The target is the co-chaperonin GroES from an uncultured virus.

Target sequence: MSQIKFQPLRDWVVFNIPNIEKTDSGIIVPDQAKPSMTSNIVEVLAAGPDCKMVKEGDTVLVHPESPALVINVHSKEYACVNEFQVVGIVE

Starting nanobody, numbered sequentially along the chain: QVQLQESGGGLVQAGGSLRLSCAASGSISSFLYTTWYRQAPGKQREWVATMTGSGRLDYASSVEGRFTLSRDNAKNTVYLQMNSLKPEDTAVYYCNLRGLGRSYWGQGTQVTVSS

All structures and binding outcomes here are computed predictions, not measurements.

If we make the replacement G53->V in the binder's CDR2, do we lose predicted affinity? Yes, it falls. Valine rests against the target's V70, which glycine only grazes, and binder L100 picks up target P18. But binder L32 loses P18, and the neighboring T52 loses its contact and hydrogen bond with target E77. The added bulk may unsettle the loop, costing more than it brings. G53 stays.

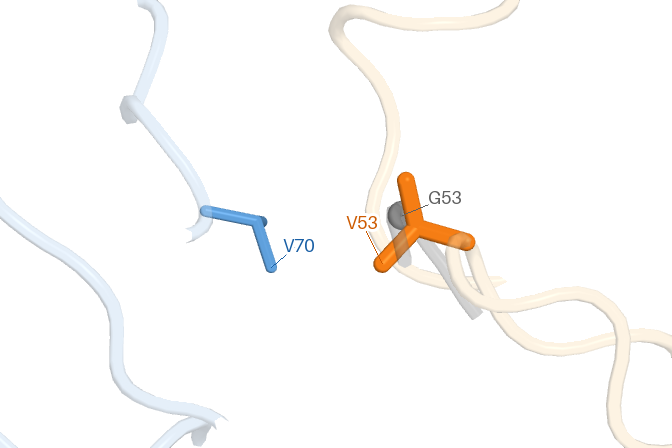
G53->V beside target V70, with the old side chain gray, the new one orange and target residues blue. Only one of the repeated predictions is pictured each time, with dashes for its possible hydrogen bonds; some don't hold up in repeat predictions, and the text doesn't count them.

Up, down or flat: how does Y33->R in CDR1 affect predicted binding? Flat. Tyrosine lies against the target's I17, P18 and I20 and hydrogen-bonds to the P18 backbone. Arginine trades all of this for a salt bridge with target E21, while binder R102 stops packing against target E65. The new charge pair seems to offset the losses and no more, so the baseline keeps Y33.

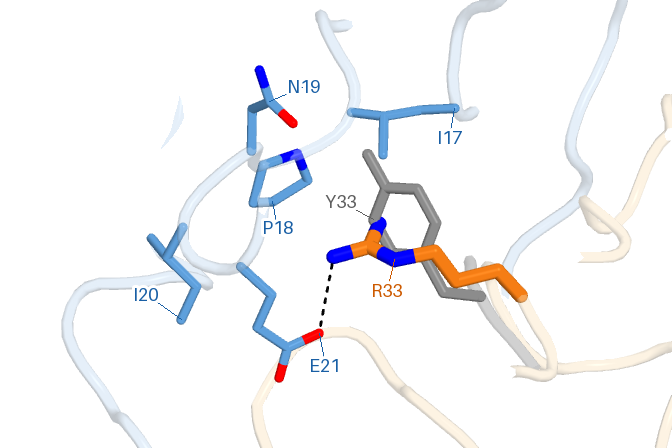
Y33->R with target I17, P18, N19, I20 and E21.

Does the CDR2 variant T52->Y gain or lose predicted affinity relative to the baseline? It gains affinity. Threonine touches target E77 and hydrogen-bonds to it. Tyrosine gives up the bond but keeps the contact, and also reaches target I17 and I20. Binder Y33 adds a hydrogen bond to the target's N19 backbone, and binder R98 meets P18. Covering the hydrophobic isoleucines with a ring is probably worth more than the lost bond. This variant becomes the baseline.

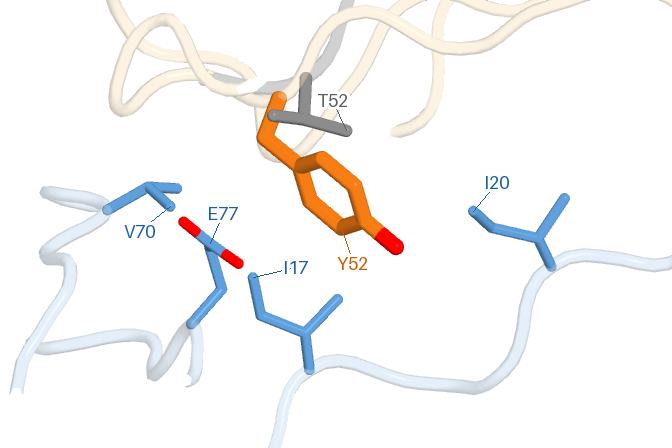
T52->Y with target I17, I20, V70 and E77.

True or false: the CDR2 variant L57->I is predicted to bind less tightly than the baseline. False; binding is roughly equal. Neither side chain makes lasting contact with the target, which likely explains why exchanging the two isomers matters so little. L57 stays.

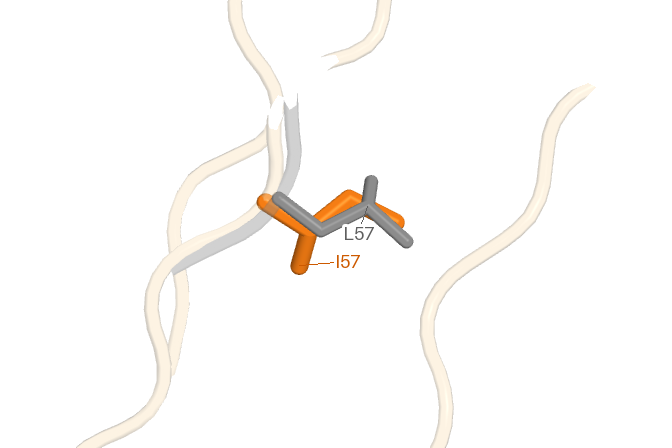
L57->I, with no target residue near enough to draw.

What consequence does L100->R in CDR3 have for binding? It is predicted to weaken. Leucine sits against the target's F15, S66 and A68. Arginine lies along V62 and P64 instead, and the residue hydrogen-bonds to S39, N40, S66 and the backbone of H63, P64 and S66. However, the binder moves on the target: its S30 loses P67 and a backbone bond to A68, and its G101 loses a backbone bond to P64. A long, charged side chain seems to fit this largely nonpolar site only by displacing other contacts. The replacement is dropped.

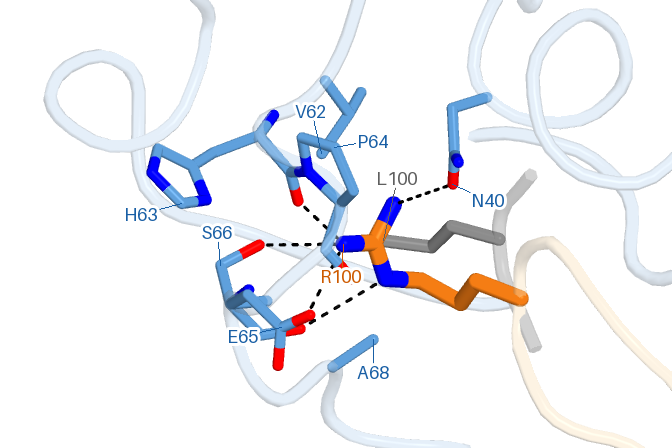
L100->R with target N40, V62, H63, P64, S66 and A68.

If we make L100->I instead, do we lose predicted affinity? No, we gain it. Isoleucine keeps leucine's contacts with target F15, S66 and A68 and adds N40, V62 and P64. Binder R102 also settles against P64. The two side chains are equally large and both hydrophobic, so branching closer to the backbone probably fills the site better. I100 joins Y52 in the baseline.

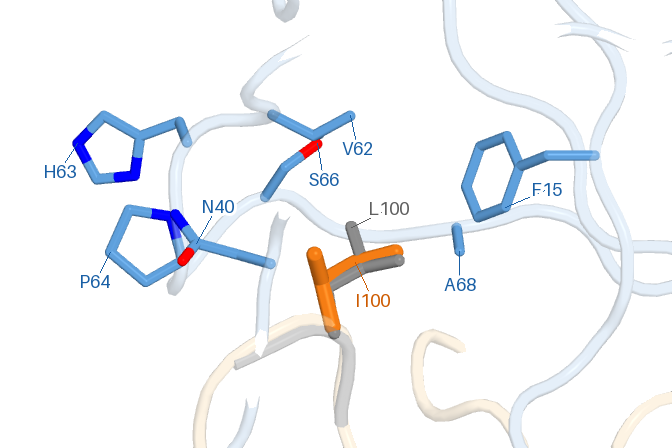
L100->I with target F15, N40, V62, H63, P64, S66 and A68.

Does predicted binding go up, down or stay flat with G101->S in CDR3? Down. Glycine forms backbone-to-backbone hydrogen bonds with target T38 and P64. Serine keeps that link to T38, touches N40 and P64, and bonds to the P64 backbone, but the main-chain pairing with P64 is gone. Binder I100 and R102 both lose P64, although framework R45 gains target V29. Even a small side chain appears to crowd this close approach, so G101 stays.

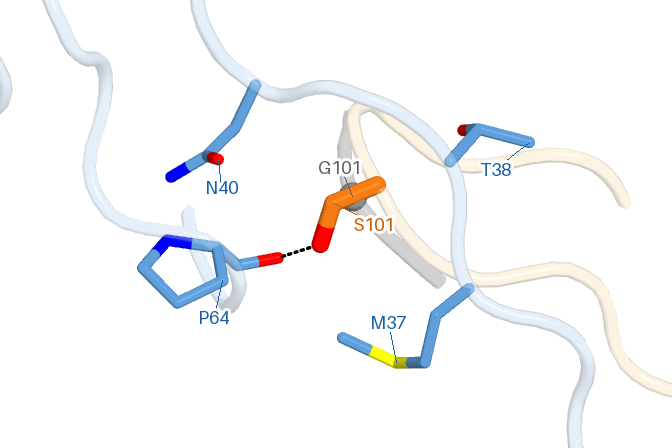
G101->S with target M37, T38, N40 and P64.

Compared with the baseline, does the Y33->E variant gain or lose predicted affinity? It loses a great deal. Glutamate forms a salt bridge with target K22 but gives up tyrosine's contacts with I17 and I20 and its bonds to the P18 and N19 backbone. Binder L32 loses P18, T50 loses I20, and Y37 loses a bond to the target's E21 backbone. New contacts from binder S54 and R98 do not compensate. An acid is probably poor cover for the isoleucines, and Y33 stays.

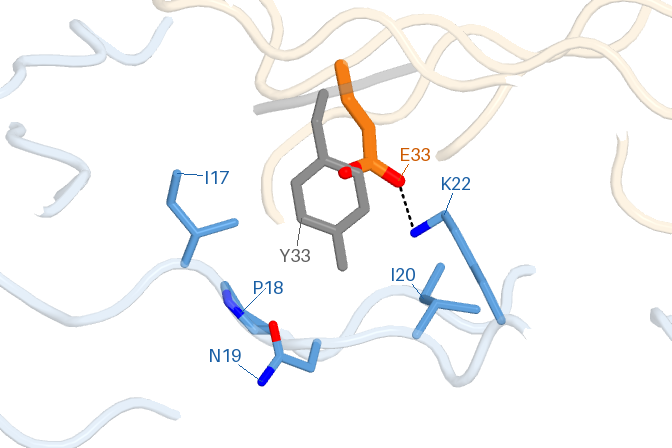
Y33->E with target I17, P18, N19, I20 and K22.

True or false: the CDR1 variant T35->F binds less tightly than the baseline in the prediction. True, far less tightly. Threonine only brushes target I20, whereas phenylalanine presses against I20 and I27, and the binder repositions. Its Y37 and W47 gain target V29 and G26, but W47 loses K22, and the bonds from Y33 and Y37 to the target's N19 and E21 backbone break. The ring is probably too large for the space, so T35 stays.

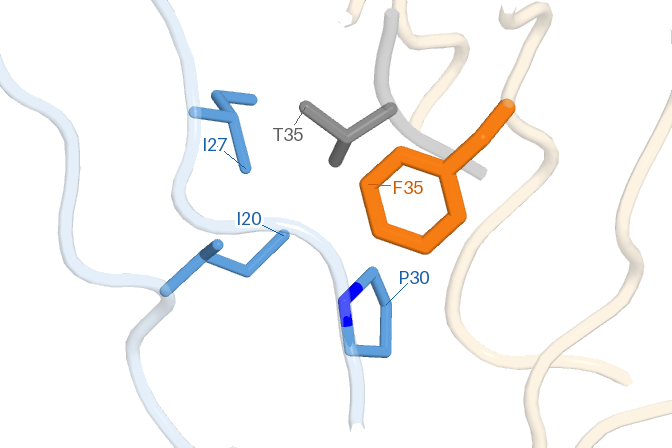
T35->F with target I20, I27 and P30.

What does Y33->Q do to predicted binding? It becomes much weaker. Glutamine scarcely reaches target I17 and I20 and makes neither of tyrosine's bonds to the target backbone. Binder R98 gains a bond to the P18 backbone, but L32, Y37 and T50 lose the same contacts as with glutamate. Since glutamine is neutral, the missing ring probably matters more than charge in both variants. The baseline is unchanged.

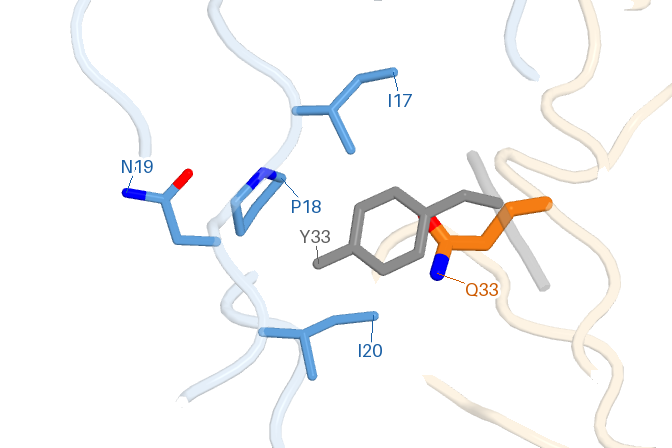
Y33->Q with target I17, P18, N19 and I20.

If we make S30->E in CDR1, does predicted affinity drop? No, it is kept. Both residues touch target P67 and pair their backbone with that of A68. The acid finds no partner, and a main-chain bond needs no particular side chain, which may explain the tie. The baseline keeps serine.

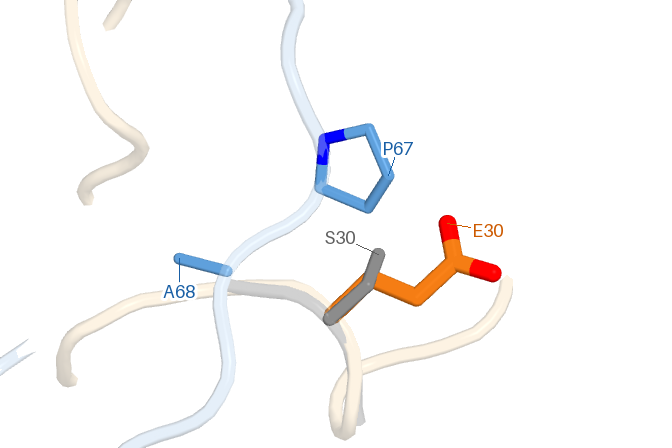
S30->E with target P67 and A68.

Up, down or flat: where does Y33->K take predicted binding? Down. Lysine replaces tyrosine's packing and hydrogen bonds with no persistent contact at all. Binder L32 gains target I17, but Y37, W47 and T50 lose E21, K22 and I20, respectively. Arginine, tested on an earlier baseline, found a salt bridge and broke even, so positive charge alone does not seem to be enough. Y33 stays.

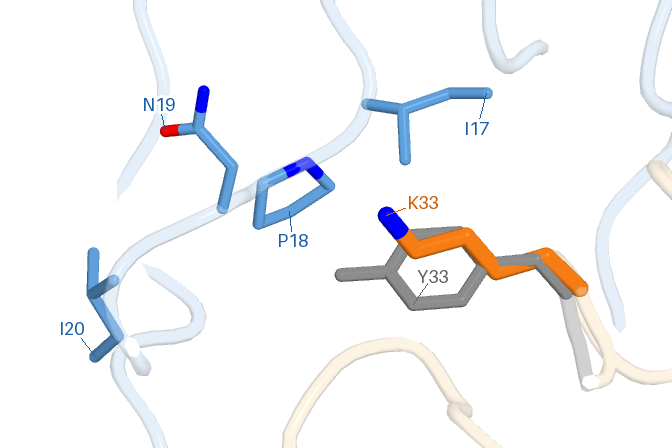
Y33->K with target I17, P18, N19 and I20.

Is the Y52->A variant expected to gain or lose affinity against the baseline? It loses affinity. Alanine no longer reaches target I17 or I20 and only skims E77. The binder slips, its L32 leaves P18, and its Y33 and Y37 lose their bonds to the N19 and E21 backbone. Together with the threonine comparison, this suggests that the ring both covers the isoleucines and steadies nearby contacts. Y52 is retained.

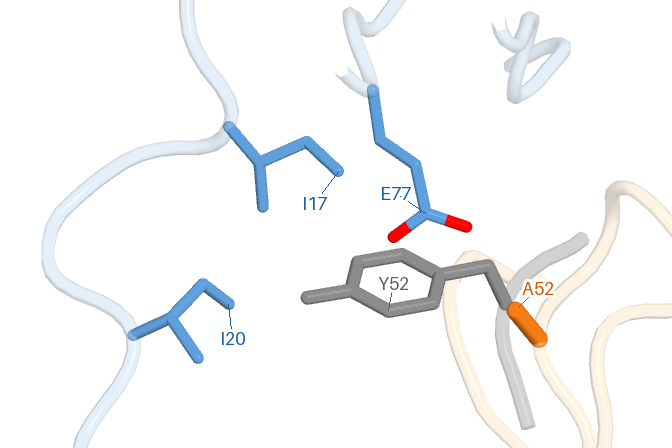
Y52->A with target I17, I20 and E77.

True or false: the Y33->L variant has weaker predicted binding than the baseline. True. Leucine preserves the contacts with target I17 and I20, but its side chain cannot hydrogen-bond to the P18 and N19 backbone. Binder R98 picks up a bond to N19, while L32 loses P18, W47 loses K22 and Y52 loses I20. Hydrophobic contact seems to do only part of tyrosine's job, so Y33 stays.

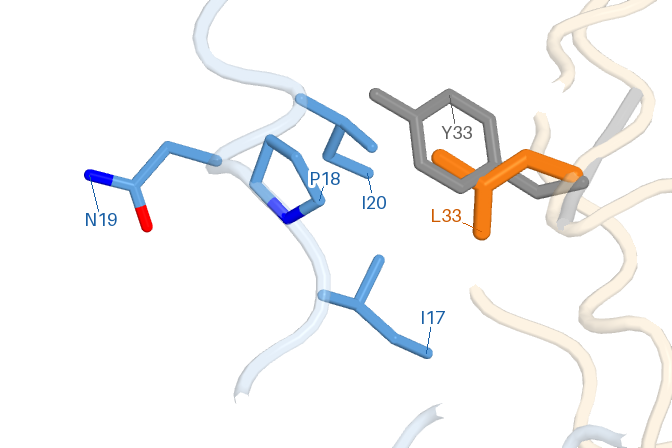
Y33->L with target I17, P18, N19 and I20.

What consequence does G101->F have for predicted binding? It becomes far weaker. The binder adopts another binding arrangement, with phenylalanine against target F15, N40, V62 and P64, all of which I100 touches in the baseline. A bond to T38 survives, but glycine's main-chain pairings with T38 and P64 do not. As with serine, there appears to be too little room for a side chain. The replacement is dropped.

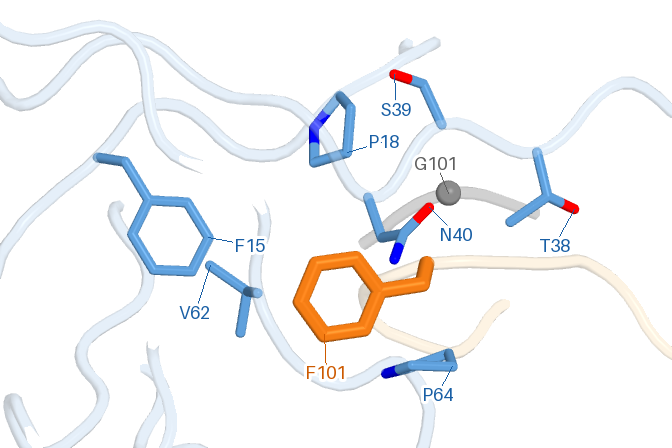
G101->F with target F15, P18, T38, S39, N40, V62 and P64.

If we make S30->G, do we lose predicted affinity? No, we gain it. Glycine gives up serine's contact with target P67 but keeps the backbone bond to A68, and binder R45 gains target V29. These contacts do not clearly explain the improvement, though glycine's flexibility may let CDR1 settle more easily. G30 enters the baseline.

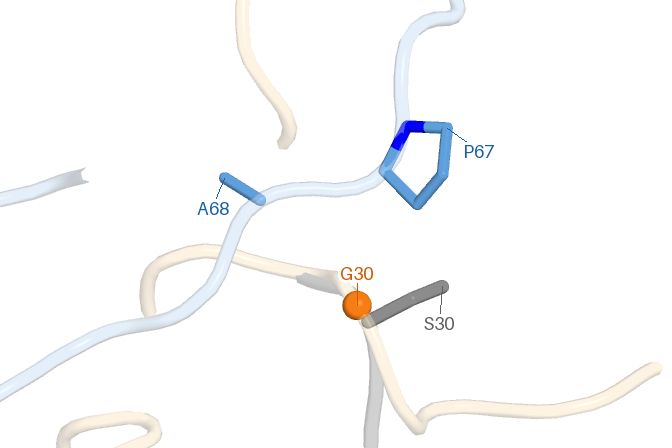
S30->G with target P67 and A68.

The best design carries S30->G, T52->Y and L100->I. It is predicted to bind far better than the starting nanobody, with a confidently modelled interface.

Final sequence: QVQLQESGGGLVQAGGSLRLSCAASGSISGFLYTTWYRQAPGKQREWVATMYGSGRLDYASSVEGRFTLSRDNAKNTVYLQMNSLKPEDTAVYYCNLRGIGRSYWGQGTQVTVSS

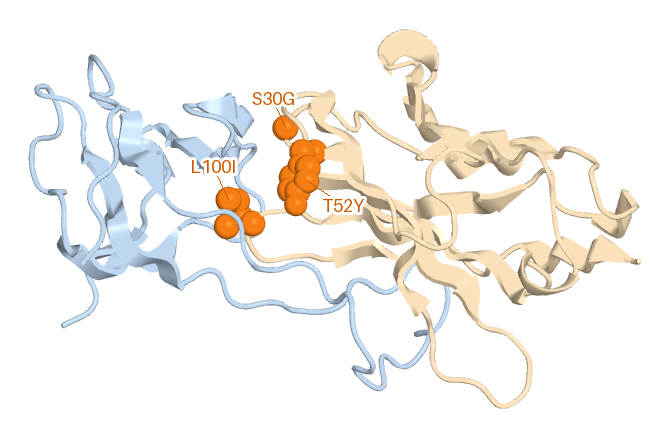
The final complex, with the target pale blue, the binder pale orange and the side chains that differ from the start as orange spheres.

For this target, the predictions favor tyrosines at binder positions 33 and 52 to cover target I17 and I20, with Y33 also bonding to the P18 and N19 backbone. They favor a compact hydrophobic residue at 100, isoleucine over leucine, among target F15, V62, P64 and A68. Glycine is preferred at 101 and 30, where the binder's backbone pairs with target T38 and P64, and with A68, respectively. Salt bridges from binder R56, D58 and R102 to target E77, K22 and E65 complete the modelled interface, though none of these three was varied.

The predictions argue against added bulk at 35, 53 and 101, a small residue at 52, arginine at 100, and giving up the ring at 33, where only arginine broke even. A replacement that makes new contacts of its own can still lower predicted affinity when it disturbs those of its neighbors.